The target is the fumarate and nitrate reduction regulatory protein from Bacteroidota.

Target sequence: MAFDHVENADCAHCAKRFTNVFCNAQYDIMEEVNTEKICSSYKKGELIFKEGSRPHGVYCVNYGKIKLSKMGDDGKEQIIRLVKAGDPLGYRALLSGDGYSSSAMAIEDSGVCFIPKELFLGILQKDSILSLEMMKLLSDD

Starting minibinder sequence: HLSKKELAELYKKFQDESYKFFKKLRKEAAKKGNKNGAETKDKIFDEWDAFRKEFVKVLKENLQ

Co-folded model of the target and the binder:
Amino acid sequence: MAFDHVENADCAHCAKRFTNVFCNAQYDIMEEVNTEKICSSYKKGELIFKEGSRPHGVYCVNYGKIKLSKMGDDGKEQIIRLVKAGDPLGYRALLSGDGYSSSAMAIEDSGVCFIPKELFLGILQKDSILSLEMMKLLSDD
Amino acid sequence: HLSKKELAELYKKFQDESYKFFKKLRKEAAKKGNKNGAETKDKIFDEWDAFRKEFVKVLKENLQ
């Protein structure tokens, strides 16, 4: 089975509900997300997305820890942020329409779920509470 | 309309096939120095997204 260690994962298991937009969603929206999301395990050192790549959706960290990093002009890695369970990944680039501004890499064994772009954007259009939560996340950056 | 059992089998097929797409994506992400890596990943995502849309269409046609 392809999803055994993140099988049955849902937003109800996310850490802090105020920092996880999808866990603040109405129940029927949670069902839609759970139906279409694809959850994968990532080993330490495994890349989730690469700086400059086109965003295809948003990621939600189910367990583990992810680093966001950027390659500096001198070729040295610059760590921007650490992302933990309950937090989304990749929403800034997806909403801005630009490529990813940083790379995301697991720094320990992690479970990460992918939510496709059209699903995510459609949910934001349907649920103004989720839209407000997303704006709060963007303003805190 | 599909039965509850048939809908569960459809969902399982969607998850199993989606895993294959995402396994390919992770293999592509692990390759260093691949000039075509970004374009290859974009194609895999686009193919999966088309597959997902068909699944959602079938699912909605069989739910009330």

Every structure here, and every gain, loss or tie in binding, is a computed estimate rather than a measurement.

## Mutant 1: Q15F, F22K

The Q15F/F22K mutant's engagement with the target is predicted to fade. In the starting binder's first helix, Q15 rests against target F3, and F22 against target I38 and F114. The mutant has no reliable placement. Putting charged lysine beside two hydrophobic side chains is a plausible cost, though Q15F may contribute. The starting design stays.

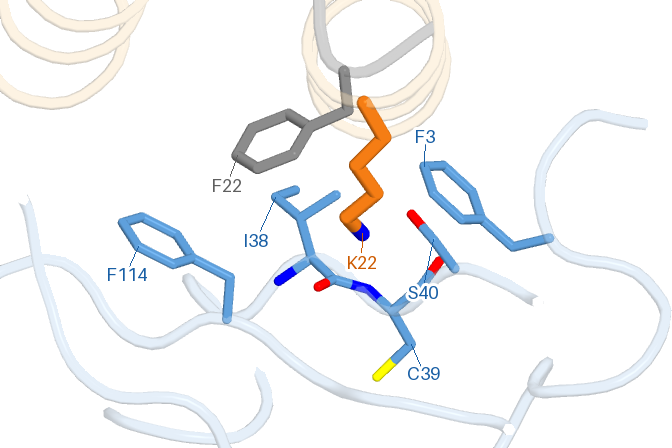
F22K laid onto the earlier pose near target I38 and F114, with the old side chain gray, the new one orange and target residues blue. Only one of the repeated predictions is pictured each time, with dashes for its possible hydrogen bonds; the text goes by what most predictions agree on, which may be fewer bonds.

## Mutant 2: K12L, F45Y

With K12L and F45Y, the binder is predicted to bind less tightly. K12 only grazes target M1, whereas F45, in the second helix, lies against target H56 and F114. The new contacts are uncertain, but tyrosine's added hydroxyl may fit poorly among those rings. Neither edit is kept.

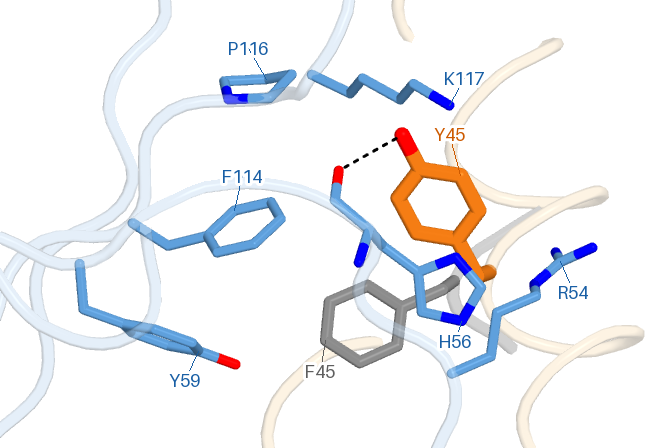
F45Y beside target H56, Y59 and F114.

## Mutant 3: Q15W, V56S

Introducing Q15W and V56S into the binding region disfavors binding in the model. Q15 originally meets target F3, and V56 meets target E36. No dependable pose emerges; tryptophan may be awkward to accommodate, while serine offers less nonpolar surface than valine. Both are dropped.

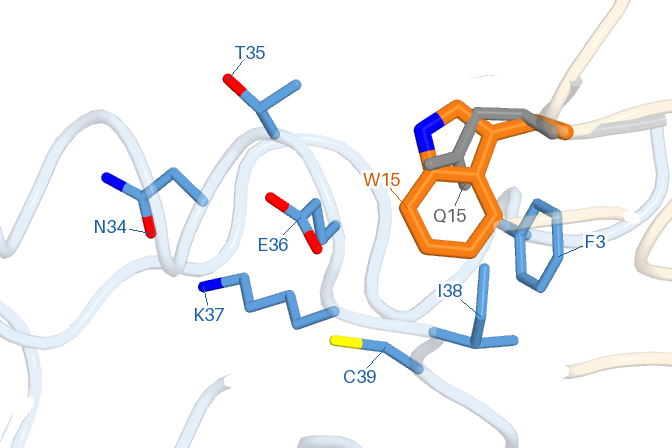
Q15W laid onto the earlier pose near target F3, T35 and I38.

## Mutant 4: Q15R, D46E

After Q15R and D46E, the binder is expected to hold the target more loosely than the starting design does. Arginine adds charge where Q15 touches target F3. Glutamate keeps the charge that pairs D46 with target R54, but lengthens its reach. The pose is too uncertain to explain the loss, and neither edit stays.

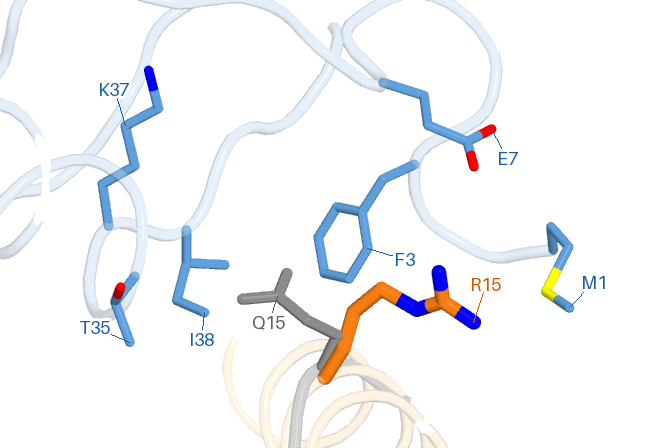
Q15R laid onto the earlier pose near target F3, E7 and K37.

## Mutant 5: L25V, A29N

Per the model, binding after L25V and A29N moves sharply upward. In the first helix, A29 simply touches target L47. N29 keeps that contact and hydrogen-bonds to the backbone of target I48, while the binder's backbone at N29 and K31 bonds to target K50. Binder Y19 loses contact with target A2.

Neither L25 nor V25 steadily touches the target, so the amide anchoring onto a target strand is the likelier explanation, although the edits are not tested separately. Both carry forward in the best design so far.

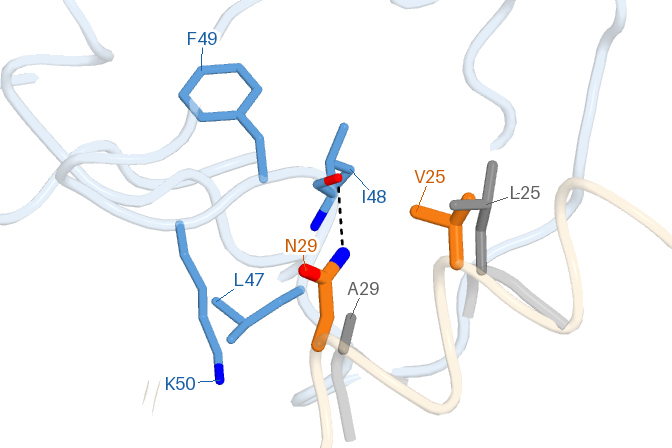
A29N and L25V with target L47, I48, F49 and K50.

## Mutant 6: F14Y, Y19Q

The predicted effect of F14Y and Y19Q is stronger binding. Both sit in the binder's first helix. Y14 retains the ring's contacts with target E36 and I38 and adds a hydrogen bond to the E36 backbone. Where Y19 only brushes target S40, Q19 bonds to the backbone of target C39.

Binder R26 gains a hydrogen bond to target S40, giving up its bond to the target's S41 backbone and its salt bridge with target E46. The new backbone bonds plausibly outweigh that trade. Both edits join the best design so far.

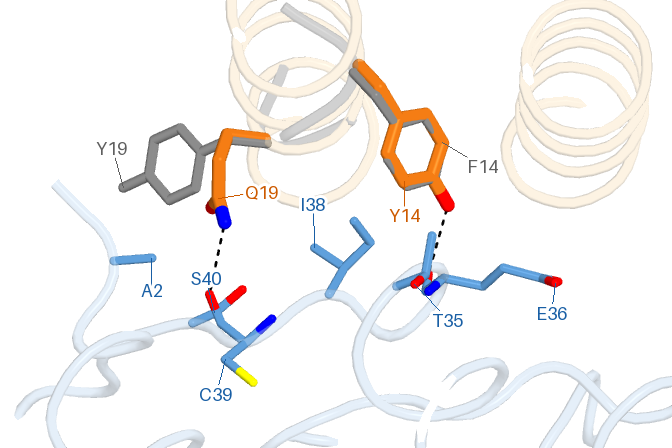
F14Y and Y19Q beside target E36, I38, C39 and S40.

## Mutant 7: K32G, L59K

The K32G/L59K mutant's engagement with the target is expected to remain steady. Loop residue K32 has no lasting contact, while G32 bonds through its backbone to target K50. L59 skims target T35; K59 hydrogen-bonds to it and forms a salt bridge with target E36.

Elsewhere, binder Q15 bonds to the target's T35 backbone and R26 reverts to its earlier partners, but binder K31 and K41 lose their bonds to target K50 and S53. Gains and losses may cancel, and the edits are not kept.

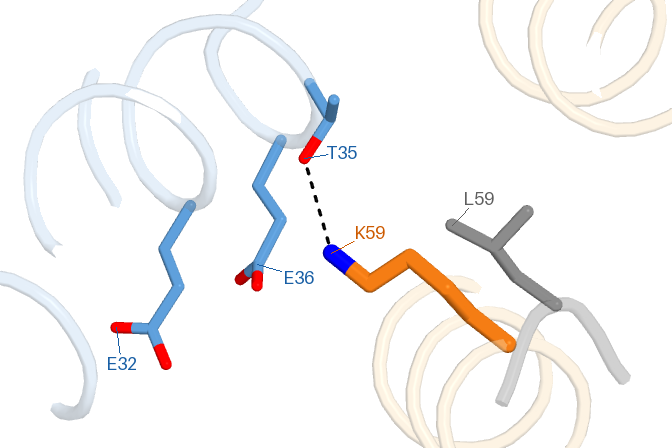
L59K near target E32, T35 and E36.

## Mutant 8: Y11N, G37I

With Y11N and G37I, the modelled binder appears to bind about as tightly. Y11 leans on target T35 and bonds to the target's N34 backbone; the shorter N11 hardly reaches T35. Binder position 37 makes no steady contact either way. New links from binder Q19 to the target's D4 backbone and from binder D46 to target R54 may compensate. The best design so far stands.

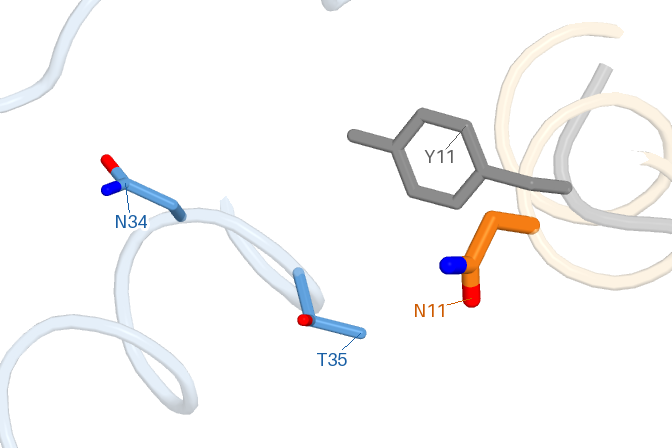
Y11N beside target N34 and T35.

## Mutant 9: F45H, K53H

F45H and K53H, in the second helix, strongly disfavor predicted binding. Histidine is more polar than the F45 ring lying against target H56 and F114. Being mostly uncharged, it is also a poor substitute for K53 in its salt bridge with target E118. Either could explain why the mutant finds no convincing pose. Both are discarded.

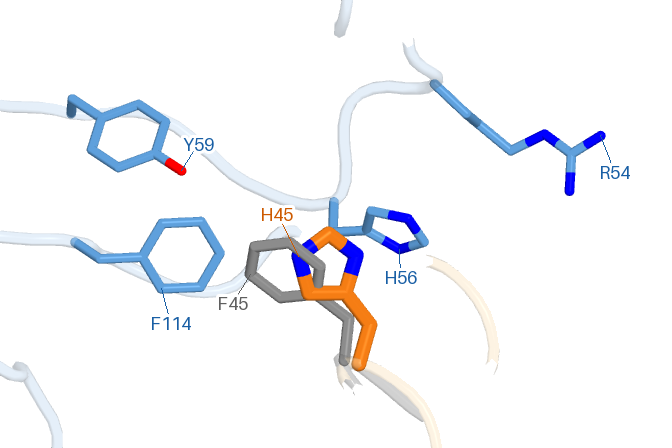
F45H laid onto the earlier pose near target H56, Y59 and F114.

## Mutant 10: S18A, N29A

After S18A and N29A, the binder is predicted to hold on far more loosely than the best design so far. S18 sits against target I38, and alanine removes its hydroxyl. A29 cannot make the side-chain bond from N29 to the target's I48 backbone. The loss fits an anchoring role for N29, but the pose is unresolved and S18A may matter too. Neither edit stays.

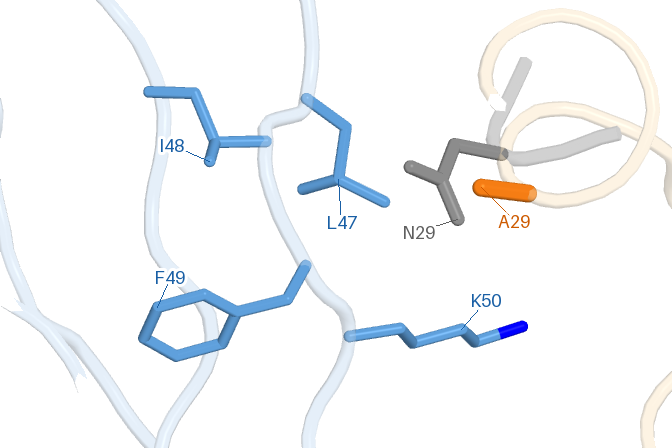
N29A beside target L47, I48 and K50.

## Mutant 11: F45Y, V56E

The F45Y/V56E mutant's modelled engagement with the target fades greatly. Tyrosine again brings a hydroxyl to the contact with target H56 and F114, and glutamate puts a negative charge where V56 touches target E36. Repulsion is a reasonable guess, though there is no trustworthy pose to check it against. The pair is dropped.

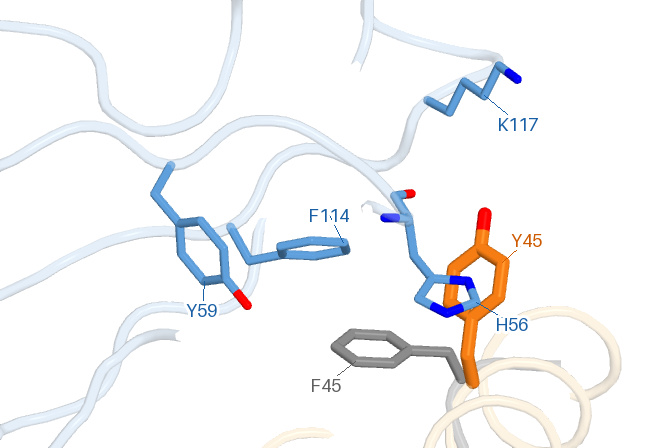
F45Y laid onto the earlier pose near target H56, Y59 and F114.

## Mutant 12: S18Y, W48V

With S18Y and W48V, the binder is computed to bind much less tightly. Small S18 and broad W48 meet target I38 from different helices, and W48 also covers target F114 and P116. Tyrosine may crowd the first site while valine underfills the second, though the new arrangement is unclear. Neither is kept.

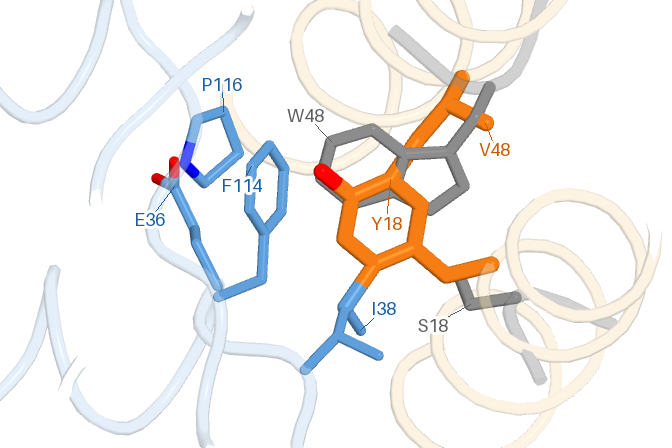
S18Y and W48V with target I38, F114 and P116.

## Mutant 13: D42Y, W48M

D42Y and W48M within the binding region heavily disfavor binding in the model. D42 forms a salt bridge with target R54 and a hydrogen bond with target H56, a pairing that bulky, neutral tyrosine is unlikely to reproduce. Methionine lacks the flat face of W48. The mutant cannot be placed reliably and is set aside.

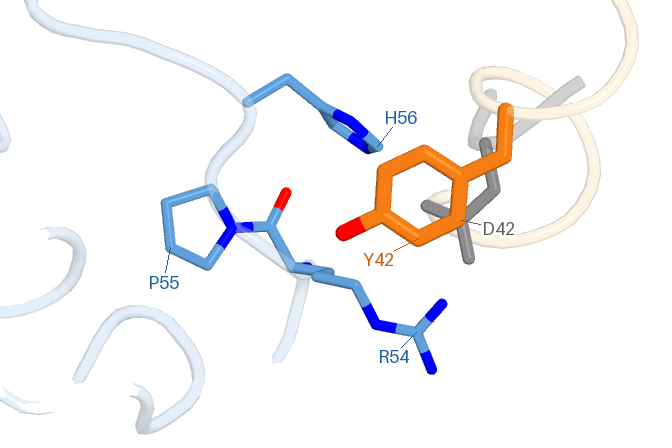
D42Y laid onto the earlier pose near target R54, P55 and H56.

## Mutant 14: K41I, W48A

After K41I and W48A, the binder's predicted hold is looser than that of the best design so far. I41 loses the lysine's hydrogen bond to target S53, and A48 no longer reaches target I38, F114 or P116. Binder R26 also lets go of target S40.

The edits are dropped. Still, removing the tryptophan costs less here than in mutants 12 and 13, suggesting that S18Y and D42Y add to those losses.

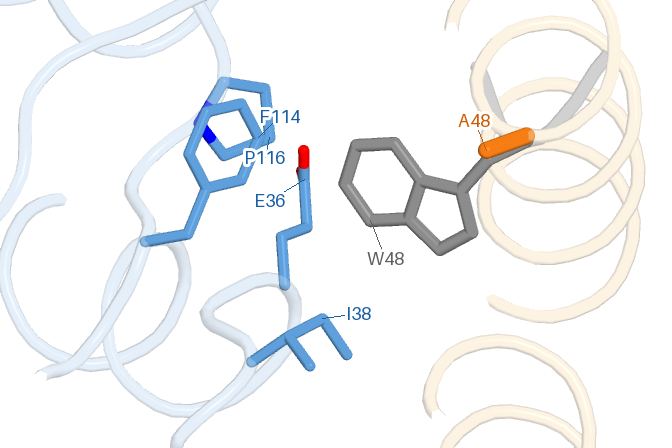
W48A beside target I38, F114 and P116.

## Mutant 15: R26E, F45A

Per the model, binding after R26E and F45A moves steeply downward. R26 bonds to target S40 and lies along target Y42; glutamate reverses its charge near target E46. Alanine strips away the ring facing target H56 and F114. With no settled pose, repulsion and lost packing both remain possible causes. Neither edit carries forward.

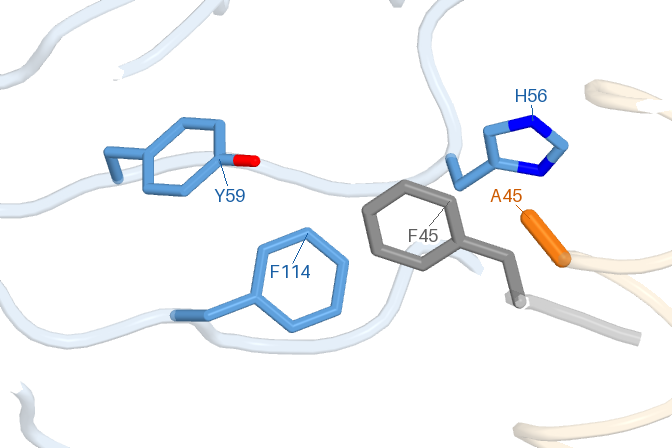
F45A laid onto the earlier pose near target H56, Y59 and F114.

## Mutant 16: Y11I, R52K

The expected effect of Y11I and R52K is much weaker binding. Isoleucine cannot supply the tyrosine's bond to the target's N34 backbone. R52 pairs with target E36 and rests on target P116, and lysine keeps its charge but not its flat, branched tip. Since mutant 8 tolerates losing Y11, R52K is suspect, but the pose is indeterminate and isoleucine may carry its own cost. Both are dropped.

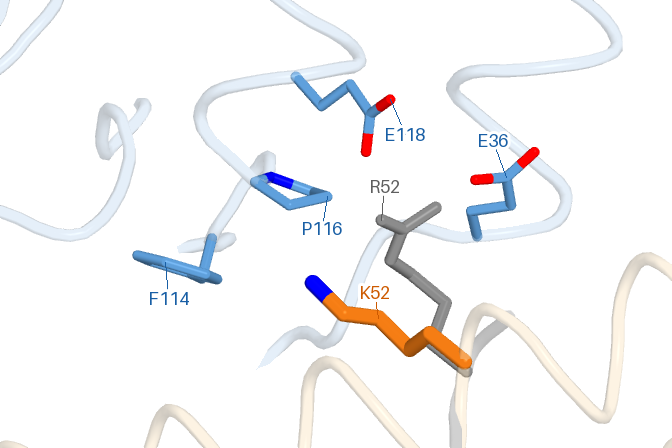
R52K laid onto the earlier pose near target E36, P116 and E118.

## Mutant 17: F22Y, D42A

The F22Y/D42A mutant's computed engagement with the target falls off sharply. Tyrosine adds a polar group where F22 meets hydrophobic target I38 and F114. Alanine removes the carboxylate that engages target R54 and H56. Both are plausible costs, and no firm pose distinguishes them. The best design so far is unchanged.

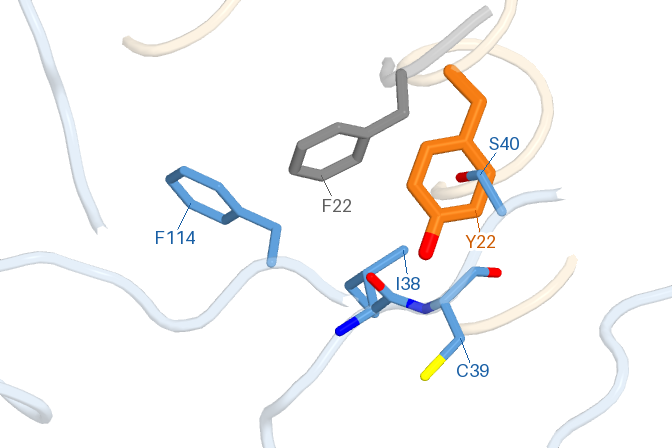
F22Y laid onto the earlier pose near target I38, S40 and F114.

## Mutant 18: S18N, F55Y

With S18N and F55Y, the binder is predicted to bind far less tightly. N18 still touches target I38, but Y55 keeps little of the F55 contact with target T35. Binder Y14 stops resting on target E36, and Q15 loses its bond to the target's K37 backbone, although R26 regains target S41 and E46. Larger side chains may disturb the fit, but these modest shifts do not fully explain so large a loss. Neither edit is kept.

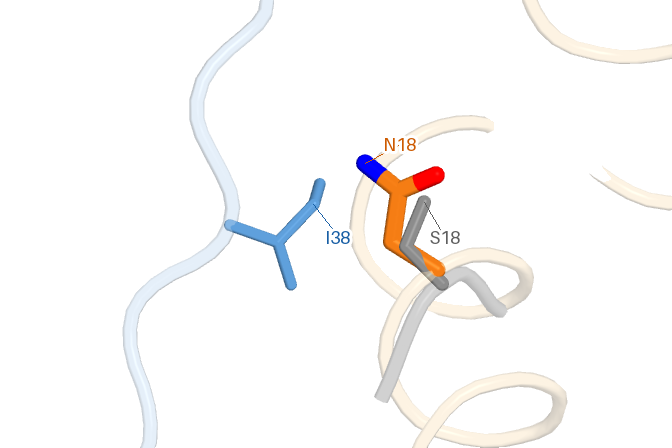
S18N beside target I38.

## The resulting design

The best design overall is mutant 6, carrying F14Y, Y19Q, L25V and A29N. It is predicted to bind far better than the start, with a confidently modelled interface.

Final sequence: HLSKKELAELYKKYQDESQKFFKKVRKENAKKGNKNGAETKDKIFDEWDAFRKEFVKVLKENLQ

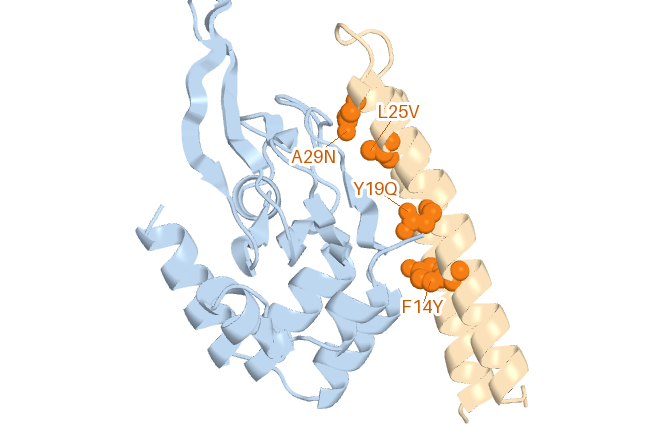
The whole final complex, with the target pale blue, the binder pale orange and side chains that differ from the start as orange spheres.

## What this target wants

The predictions favor an aromatic core, with binder F22, F45 and W48 covering target I38, H56, F114 and P116, and serine retained at binder position 18. They also favor side chains that hydrogen-bond to the target's backbone: Y14 to target E36, Q19 to target C39 and N29 to target I48. Both improvements add bonds of this kind. Around the core, the favored design matches charges, pairing binder D42 with target R54, R52 with target E36, and K53 with target E118.

The predictions argue against making the core smaller or more polar, replacing binder S18, removing the N29 amide or D42 carboxylate, or placing acidic residues near target E36 and E46. Extra polar contacts at binder positions 32 and 59 bring no clear predicted gain. Because every mutant carries two edits, each single-position preference remains an inference.